Designing a minibinder against phosphoribosylglycinamide formyltransferase

We start with a helical binder of 94 residues that lays its second helix across two helices of the target, phosphoribosylglycinamide formyltransferase. Every structure and every effect on binding here is a computed estimate, presumably a reasonable one, and nothing has been measured.

Target sequence: MPHPIMFSDDDPLLAKVRKVALGFPEAFEKVSHGRPAFFVSKMFVMYGGSVRPQTKGADYVQYPRSIMVKVDESDRRALEQDRRFFYPAYLGPSGWLGLDLAATKKVDWNEVTELIDASYRLVAPRKLLLRLDEA

Starting binder: DRDWRAAGRLAERYAERFNGGFRTRLAIIRLLYLMLALGVPEEEIERRLDEAPSSEEFVEAATALAARYAGRMSEAERREAEHILERLRRAFAR

Folding the sequences together gives this model.
Amino acid sequence: MPHPIMFSDDDPLLAKVRKVALGFPEAFEKVSHGRPAFFVSKMFVMYGGSVRPQTKGADYVQYPRSIMVKVDESDRRALEQDRRFFYPAYLGPSGWLGLDLAATKKVDWNEVTELIDASYRLVAPRKLLLRLDEA
Amino acid sequence: DRDWRAAGRLAERYAERFNGGFRTRLAIIRLLYLMLALGVPEEEIERRLDEAPSSEEFVEAATALAARYAGRMSEAERREAEHILERLRRAFAR
């Protein structure tokens, strides 16, 4: 059974995330678990995420206007201290963090671009990283 | 754990001040964690860092703070401090 769609194509934050993520070499989008996800063979961004509840049986806490990105292990502990970041269900154990884009009035798109770039570099083939650095 | 949470709380004083990206925020938090883990009192950290009016002066103050407490650092911690300060300098140079 397919997952329900958990985003709107009219979401202006999604539009900007798409613009950033799809600007990377060979990046493409598909829907994964009802959410927009961005791949270069492996996923490097998902738009929207959730947090596992503390109480068994409770609903997962939803962050529909967020990005989930893979982060360097050396940076994880520091990023976790920023209140806008959350530990996502399912992907957290694999080195991912979520950034809640709705946590502030204004999104810092330079920051978002740097996070997406860092995630891309953790998963993309070396040949594409060489092309990225030459551009 | 306690030093990481304190570093995050304390970093709020500085992270938004200098219009930096996530790399700036990371470098600040990691510096503060290192100082706290070395036993530097929060009040000392604040006294040395709060008055920096620019990113350049903040980096100078952070460098001086690390140098003051370098005697408490292991070899690995000294390399970490140098790495953190270089990341901060690069982030502010943009």
């Amino acid at each position: 059974m397919p997952h329900p769609i958990m985003f709107s194509d009219d979401d202006p934050l999604l539009a900007k995330v798409r613009k950033v993520a799809l600007g990377f070499p060979e990046a493409f989008e598909k829907v994964s678990h009802g959410r927009p996800a961005f791949f270069v063979s492996k996923m490097f961004v998902m738009y929207g995420g959730s947090v596992r509840p503390q109480t068994k049986g409770a609903d997962y806490v939803q962050y529909p206007r967020s990005i989930m990105v893979k982060v360097d292990e050396s940076d994880r502990r520091a990023l976790e201290q920023d209140r806008r970041f959350f530990y996502p269900a399912y992907l957290g154990p694999s080195g991912w963090l979520g950034l809640d884009l709705a946590a502030t009035k204004k999104v810092d798109w330079n920051e978002v671009t740097e996070l997406i770039d860092a995630s891309y570099r953790l998963v993309a083939p070396r040949k594409l990283l060489l092309r990225l650095d030459e551009a | 754990d306690r030093d990481w949470r304190a570093a995050g709380r304390l970093a709020e004083r500085y992270a938004e001040r200098f219009n930096g990206g996530f790399r700036t925020r990371l470098a600040i938090i990691r510096l503060l964690y290192l100082m706290l883990a070395l036993g530097v009192p929060e009040e000392e950290i604040e006294r040395r860092l709060d008055e920096a009016p620019s990113s350049e002066e903040f980096v100078e103050a952070a460098t001086a703070l690390a140098a003051r407490y370098a005697g408490r650092m292991s070899e690995a911690e000294r390399r970490e401090a140098e790495h953190i300060l270089e990341r901060l300098r690069r982030a502010f140079a943009r």

On helix 2 of the binder, F22, L26 and I29 cover a patch that includes the target's A78, L79 and L115. Around them, binder arginines form salt bridges with target acids: R23 with E114, R25 with E111, and both R30 and R87 (from helix 5) with D75. Near the binder's N-terminus, W4 lies against the target's R77, A78 and Q81, while D1 pairs with target R77 and E12 with target R83. Mutations always refer to the binder, and each design is built on the best design so far and compared with it.

Problem. Binder L26 rests against the target's D75, A78 and L79, and binder R30 pairs with D75. Does L26Y+R30Y improve predicted recognition of the target?

Solution. No, predicted recognition worsens, and the model cannot place the binder reliably. Two bulky rings may crowd the target helix, and tyrosine cannot supply the charge that complements D75. We cannot tell which mutation matters more, and we keep neither.

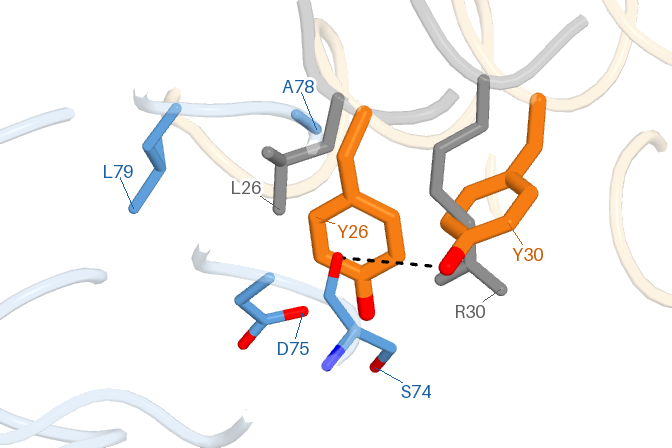
L26Y+R30Y near target S74, D75, A78 and L79, with old side chains in gray, new ones in orange and target residues in blue. Only one of the repeated predictions is pictured each time, with dashes for its possible hydrogen bonds; some don't hold up in repeat predictions, and the text doesn't count them.

Problem. Binder F22 sits among the target's L79, E111, E114 and L115, while binder I29 touches A78 and Q81. Which label suits F22N+I29F: beneficial, detrimental or neutral?

Solution. Detrimental, and strongly so in the prediction, which finds no dependable binding mode. A small polar asparagine is probably poor cover for the target's leucines, and a ring at 29 may be too large. The pair is dropped.

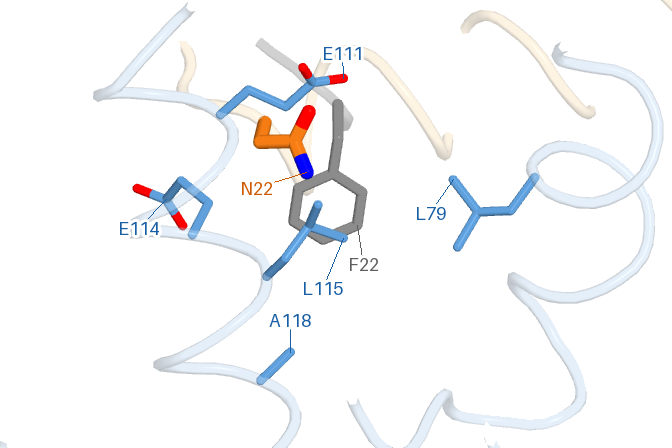
F22N with target L79, E111, E114, L115 and A118.

Problem. Binder G21, in the loop before helix 2, has no lasting contact with the target. Binder R23 leans on target E114 and pairs with its charge. Is the interaction likely to be reinforced by G21R+R23H?

Solution. No, it is predicted to stay about as it is. H23 still touches E114, but the salt bridge now comes from R21. Moving the positive charge to a nearby position seems to be an even trade, and we stay with the starting design.

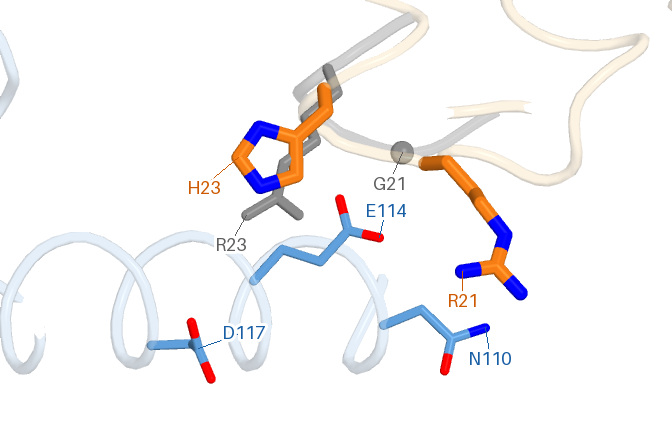
G21R+R23H with target N110, E114 and D117.

Problem. Binder F22 covers the target's L79 and L115 between E111 and E114, and binder R23 pairs with E114. Does F22R+R23H show enhanced predicted affinity over the best design so far?

Solution. No, predicted affinity is diminished, and the binder's placement becomes uncertain. Since H23 was tolerated alongside R21, suspicion falls on putting a charge against the leucines. But R21 is absent here, so losing the salt bridge at 23 could also matter. We discard both mutations.

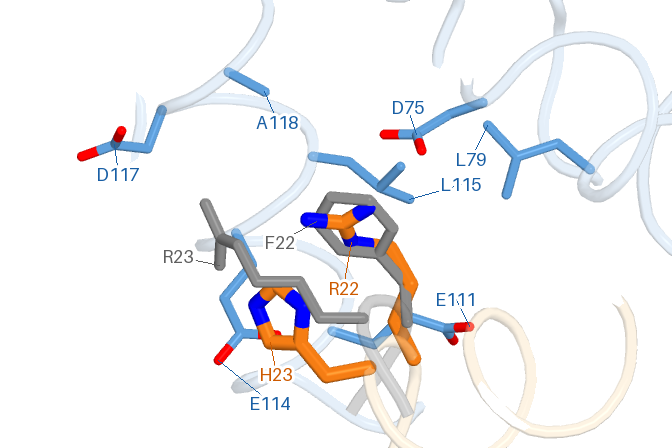
F22R+R23H with target L79, E111, E114, L115 and D117 among the residues drawn.

Problem. Binder R25 pairs with target E111 but also lies near the positive charge of target R84. If R25Y is the only difference, does predicted binding remain the same?

Solution. No, it decreases sharply, and no convincing complex emerges. Any relief from repulsion by R84 appears to be outweighed by losing a long, positive side chain beside the target's acids. R25 stays.

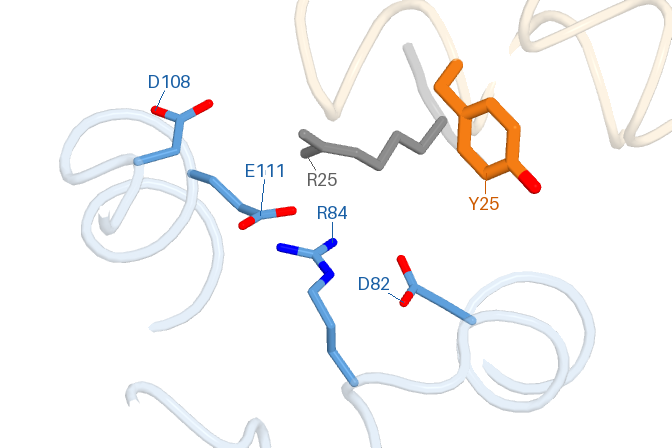
R25Y with target D82, R84, D108 and E111.

Problem. Binder E12, on helix 1, forms a salt bridge with target R83, and binder R30 forms one with target D75. Does E12D+R30E weaken or strengthen the modelled grip?

Solution. It weakens the modelled grip greatly, leaving no trustworthy arrangement of the two chains. Glutamate at 30 would face D75 with the same charge, a likely source of repulsion, though the shorter reach of D12 may contribute. Neither is kept.

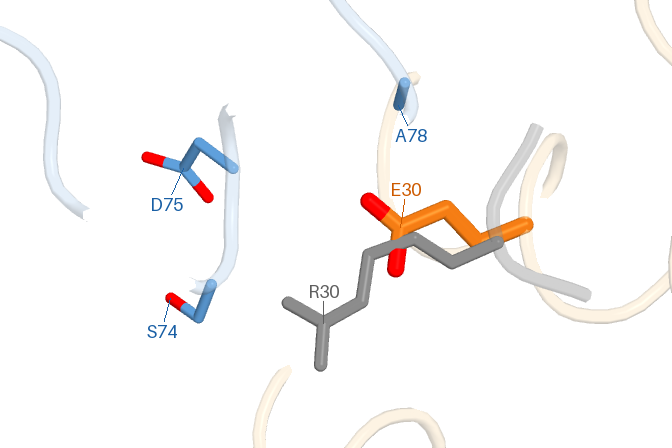
R30E with target S74, D75 and A78.

Problem. Return to binder F22, whose ring meets the target's L79, E111, E114 and L115. Does F22I improve predicted recognition?

Solution. Yes, predicted recognition improves. I22 touches the same target residues and adds a backbone hydrogen bond to E114. A more compact hydrophobic side chain plausibly lets the helix settle closer while still covering the leucines. F22I is carried forward.

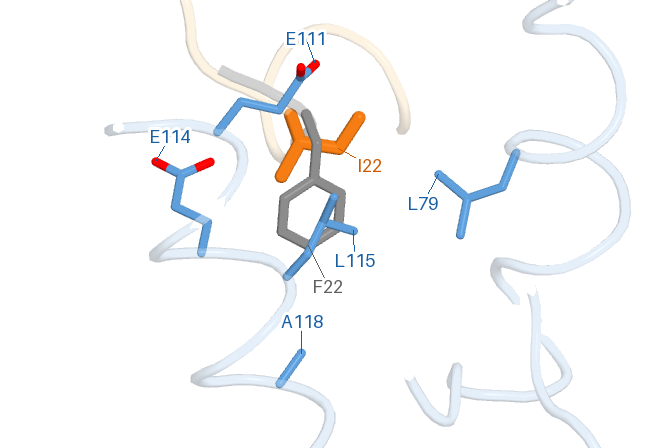
F22I with target L79, E111, E114, L115 and A118.

Problem. Binder I22 now occupies that site, and binder R30 lies against target S74 while pairing with D75. Is I22R+R30S beneficial, detrimental or neutral?

Solution. Neutral in the prediction, but the binder docks differently. R22 leaves the leucines and rests on target N110, while S30 touches D75 and hydrogen-bonds to it. The similar outcome therefore does not show that arginine suits the original site. We retain I22 and R30.

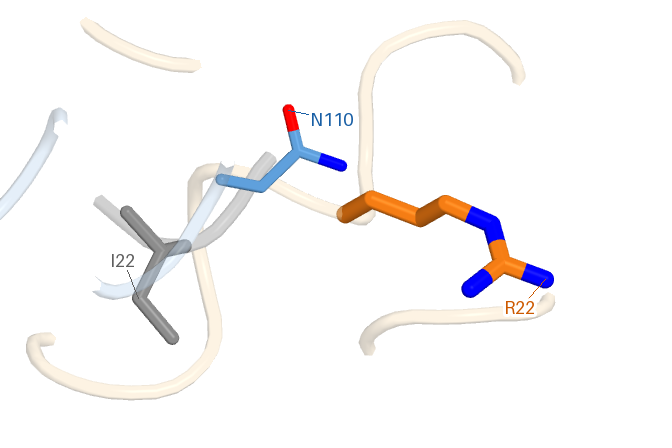
I22R with target N110, the old binder being laid onto the new pose.

Problem. Binder R25 pairs with target E111 near R84, and binder R30 meets S74 and D75. Is R25Q+R30Y likely to reinforce the interaction?

Solution. No, the prediction has it badly undermined, with the docking left unresolved. The pair removes positive charge from both ends of the helix's contact face. This agrees with the earlier losses involving R25Y and R30Y, although the blame cannot be divided. Both arginines stay.

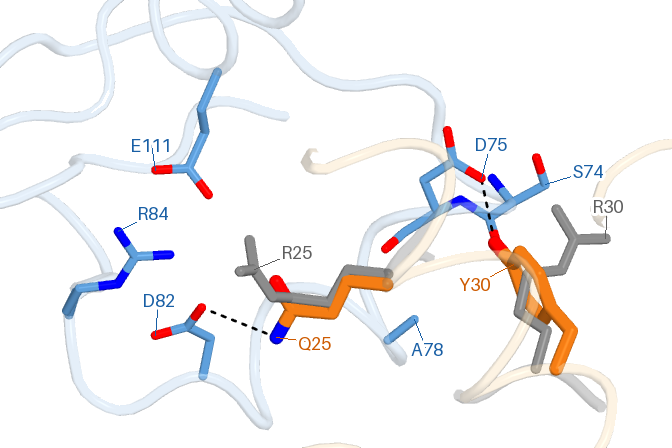
R25Q+R30Y with target S74, D75, A78, D82, R84 and E111.

Problem. Binder I22 contacts the target's L79, E111, E114 and L115, and binder R30 contacts S74 and D75. Does I22V+R30M show enhanced predicted affinity?

Solution. No, predicted affinity is comparable. V22 lies against target F85, E111 and L115, with a backbone hydrogen bond to E111, while M30 only grazes S74, D75 and A78. Binder I29 gains contact with Q81, and R25 loses its bridge to E111. A small branched residue seems acceptable at 22, and neither that bridge nor the one from R30 looks indispensable here. We do not adopt the pair.

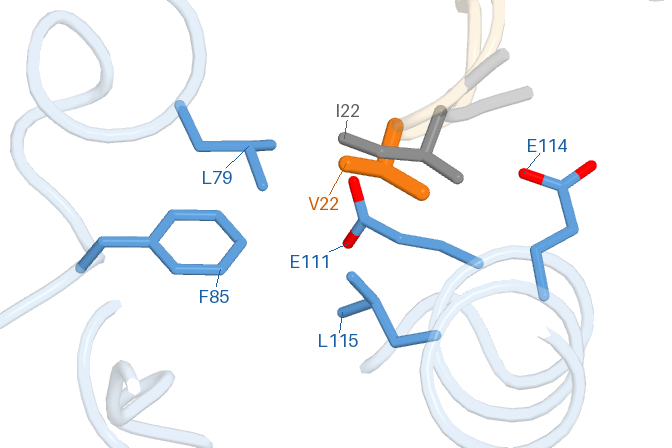
I22V with target L79, F85, E111, E114 and L115.

Problem. Binder W4 lies across the target's R77, A78 and Q81. Binder R23 now touches E114, with a backbone hydrogen bond to it. Would predicted binding remain the same with W4K+R23N?

Solution. No, it falls steeply, and the model settles on no clear complex. Lysine gives up tryptophan's broad surface and brings a positive charge toward R77, while asparagine shortens the reach toward E114. Either could be responsible, and both are rejected.

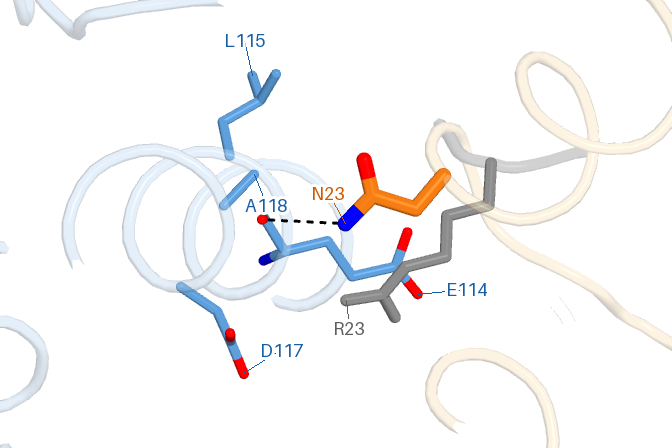
R23N with target E114, L115, D117 and A118.

Problem. Neither binder T24, in helix 2, nor binder P41, in a loop, consistently touches the target. Does T24A+P41S weaken or strengthen the modelled grip?

Solution. It strengthens the modelled grip. The new residues also stay clear of the target, so contacts do not explain the gain. Alanine favors a helix more than threonine does and might steady helix 2, but the serine could matter as well. Both are carried forward.

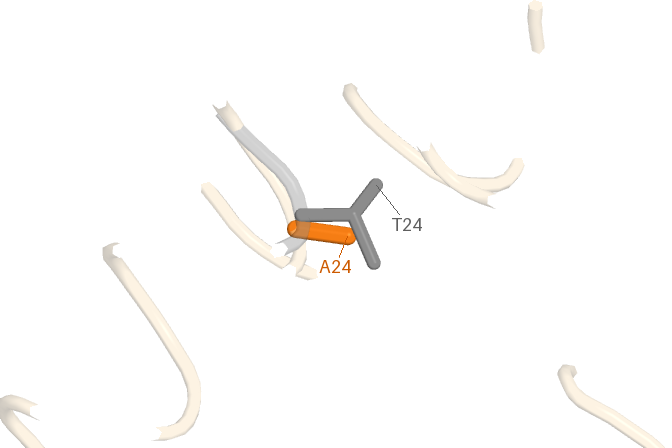
T24A, with no target residue near enough to be drawn.

Problem. Binder L36, farther along helix 2, likewise makes no regular contact with the target. Does L36R improve predicted recognition?

Solution. No, predicted recognition is much worse. R36 does not engage the target either, yet the interface shifts: binder L26 loses A78 and R30 loses its packing against S74, while I22 picks up L115. Perhaps the leucine supports the binder's own fold, and a charge there disturbs the helix. L36 stays.

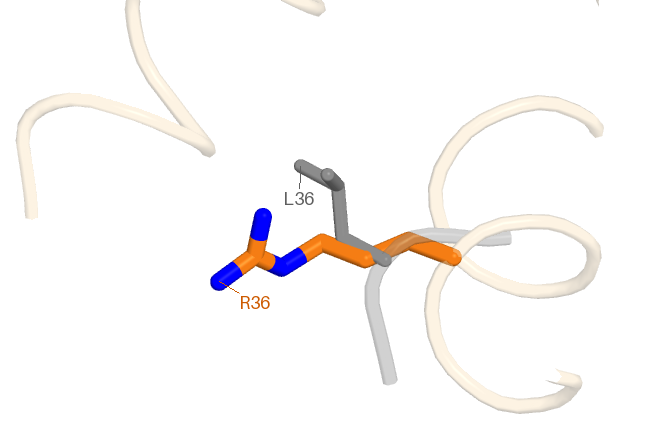
L36R, with no target residue within drawing range.

Problem. Binder N19 is a loop residue without a persistent target contact, and binder L26 lies on the target's D75, A78 and L79. Which label fits N19G+L26I: beneficial, detrimental or neutral?

Solution. Beneficial, by a large predicted margin. I26 keeps D75 and L79 but no longer touches A78, and G19 stays off the target, so the contacts alone do not account for the gain. Isoleucine may fit more neatly against L79, or glycine may ease the turn into helix 2. We carry both forward without crediting either alone.

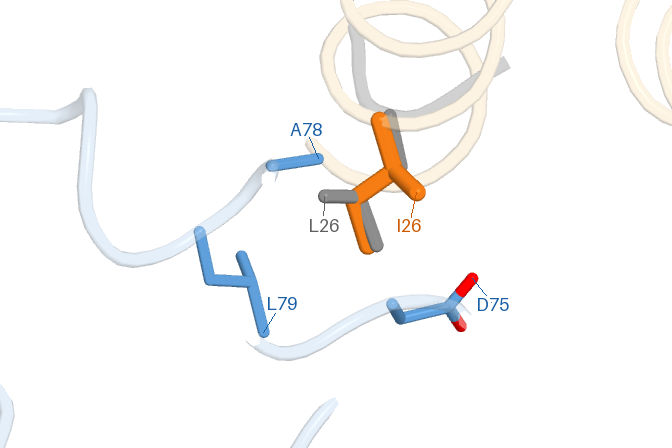
L26I with target D75, A78 and L79.

Problem. In the best design so far, binder I22 nestles against the target's L79, F85, E111 and E114. Is I22W likely to reinforce the interaction?

Solution. No, it is predicted to be severely undermined. W22 reaches E111, E114, L115 and A118 and makes a backbone hydrogen bond to E111, but lets go of L79 and F85. Elsewhere, binder E12, R25 and I29 gain contacts with target R83, D82 and Q81 respectively, while R23 loses a salt bridge to D117 and R30 loses its hold on S74. The large ring probably pushes the helix out of its seat, and the new contacts do not compensate. I22 stays.

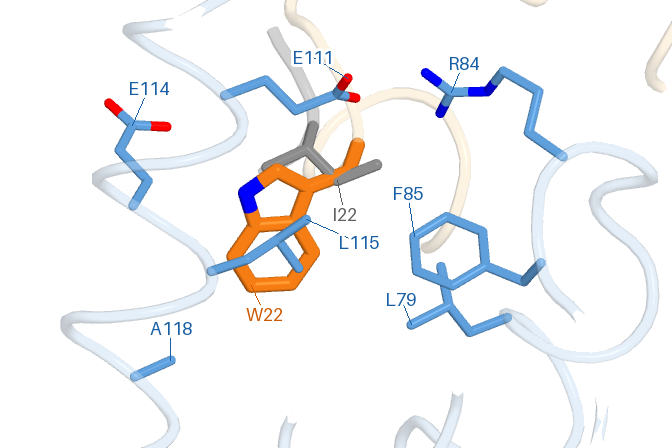
I22W with target L79, F85, E111, E114, L115 and A118 among the residues drawn.

Problem. Binder G8, in helix 1, just brushes target Q81, and binder I26 rests on D75 and L79. Does G8V+I26P show enhanced predicted affinity?

Solution. No, predicted affinity is greatly diminished, and the binder has no well-defined position. Proline lacks the backbone NH that a helix needs and may distort helix 2, while valine adds bulk near Q81. Neither is kept.

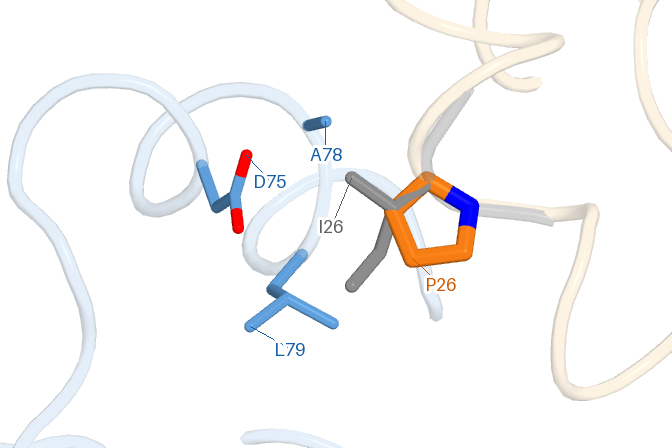
I26P with target D75, A78 and L79, the variant being laid onto the earlier design's pose.

The best design overall combines N19G+F22I+T24A+L26I+P41S. It is predicted to bind far better than the starting design, and its interface is modelled with confidence.

Final binder: DRDWRAAGRLAERYAERFGGGIRARIAIIRLLYLMLALGVSEEEIERRLDEAPSSEEFVEAATALAARYAGRMSEAERREAEHILERLRRAFAR

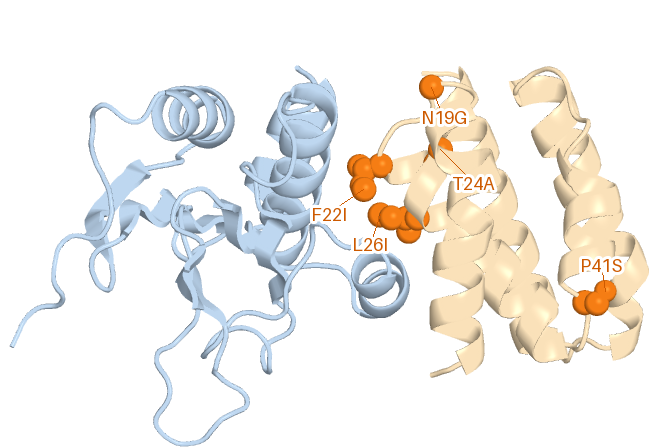
The final complex, with the target in pale blue, the binder in pale orange and side chains that differ from the start as orange spheres.

What, then, does this target want? The predictions favor compact hydrophobic side chains along the binder's helix 2: I22 against target L79, F85, E111 and E114, I26 against D75 and L79, and I29 against A78, with W4 covering R77 and A78 from helix 1. The case is clearest at 22, where isoleucine does better than either phenylalanine or tryptophan.

Around this core, the predictions favor binder arginines facing the target's acids: R23 with D117, R25 with D82, and R30 and R87 with D75. Partners can shift, and position 30 accepts serine or methionine in certain pairings, but both designs that replace R25 fare badly. Away from the interface, they favor keeping L36, and the improved designs bring in G19, A24 and S41. They argue against aromatic rings at 22 and 25 and, less firmly because the mutations come in pairs, against rings at 26, 29 and 30, lysine at 4, an acid facing D75, and proline within the binding helix.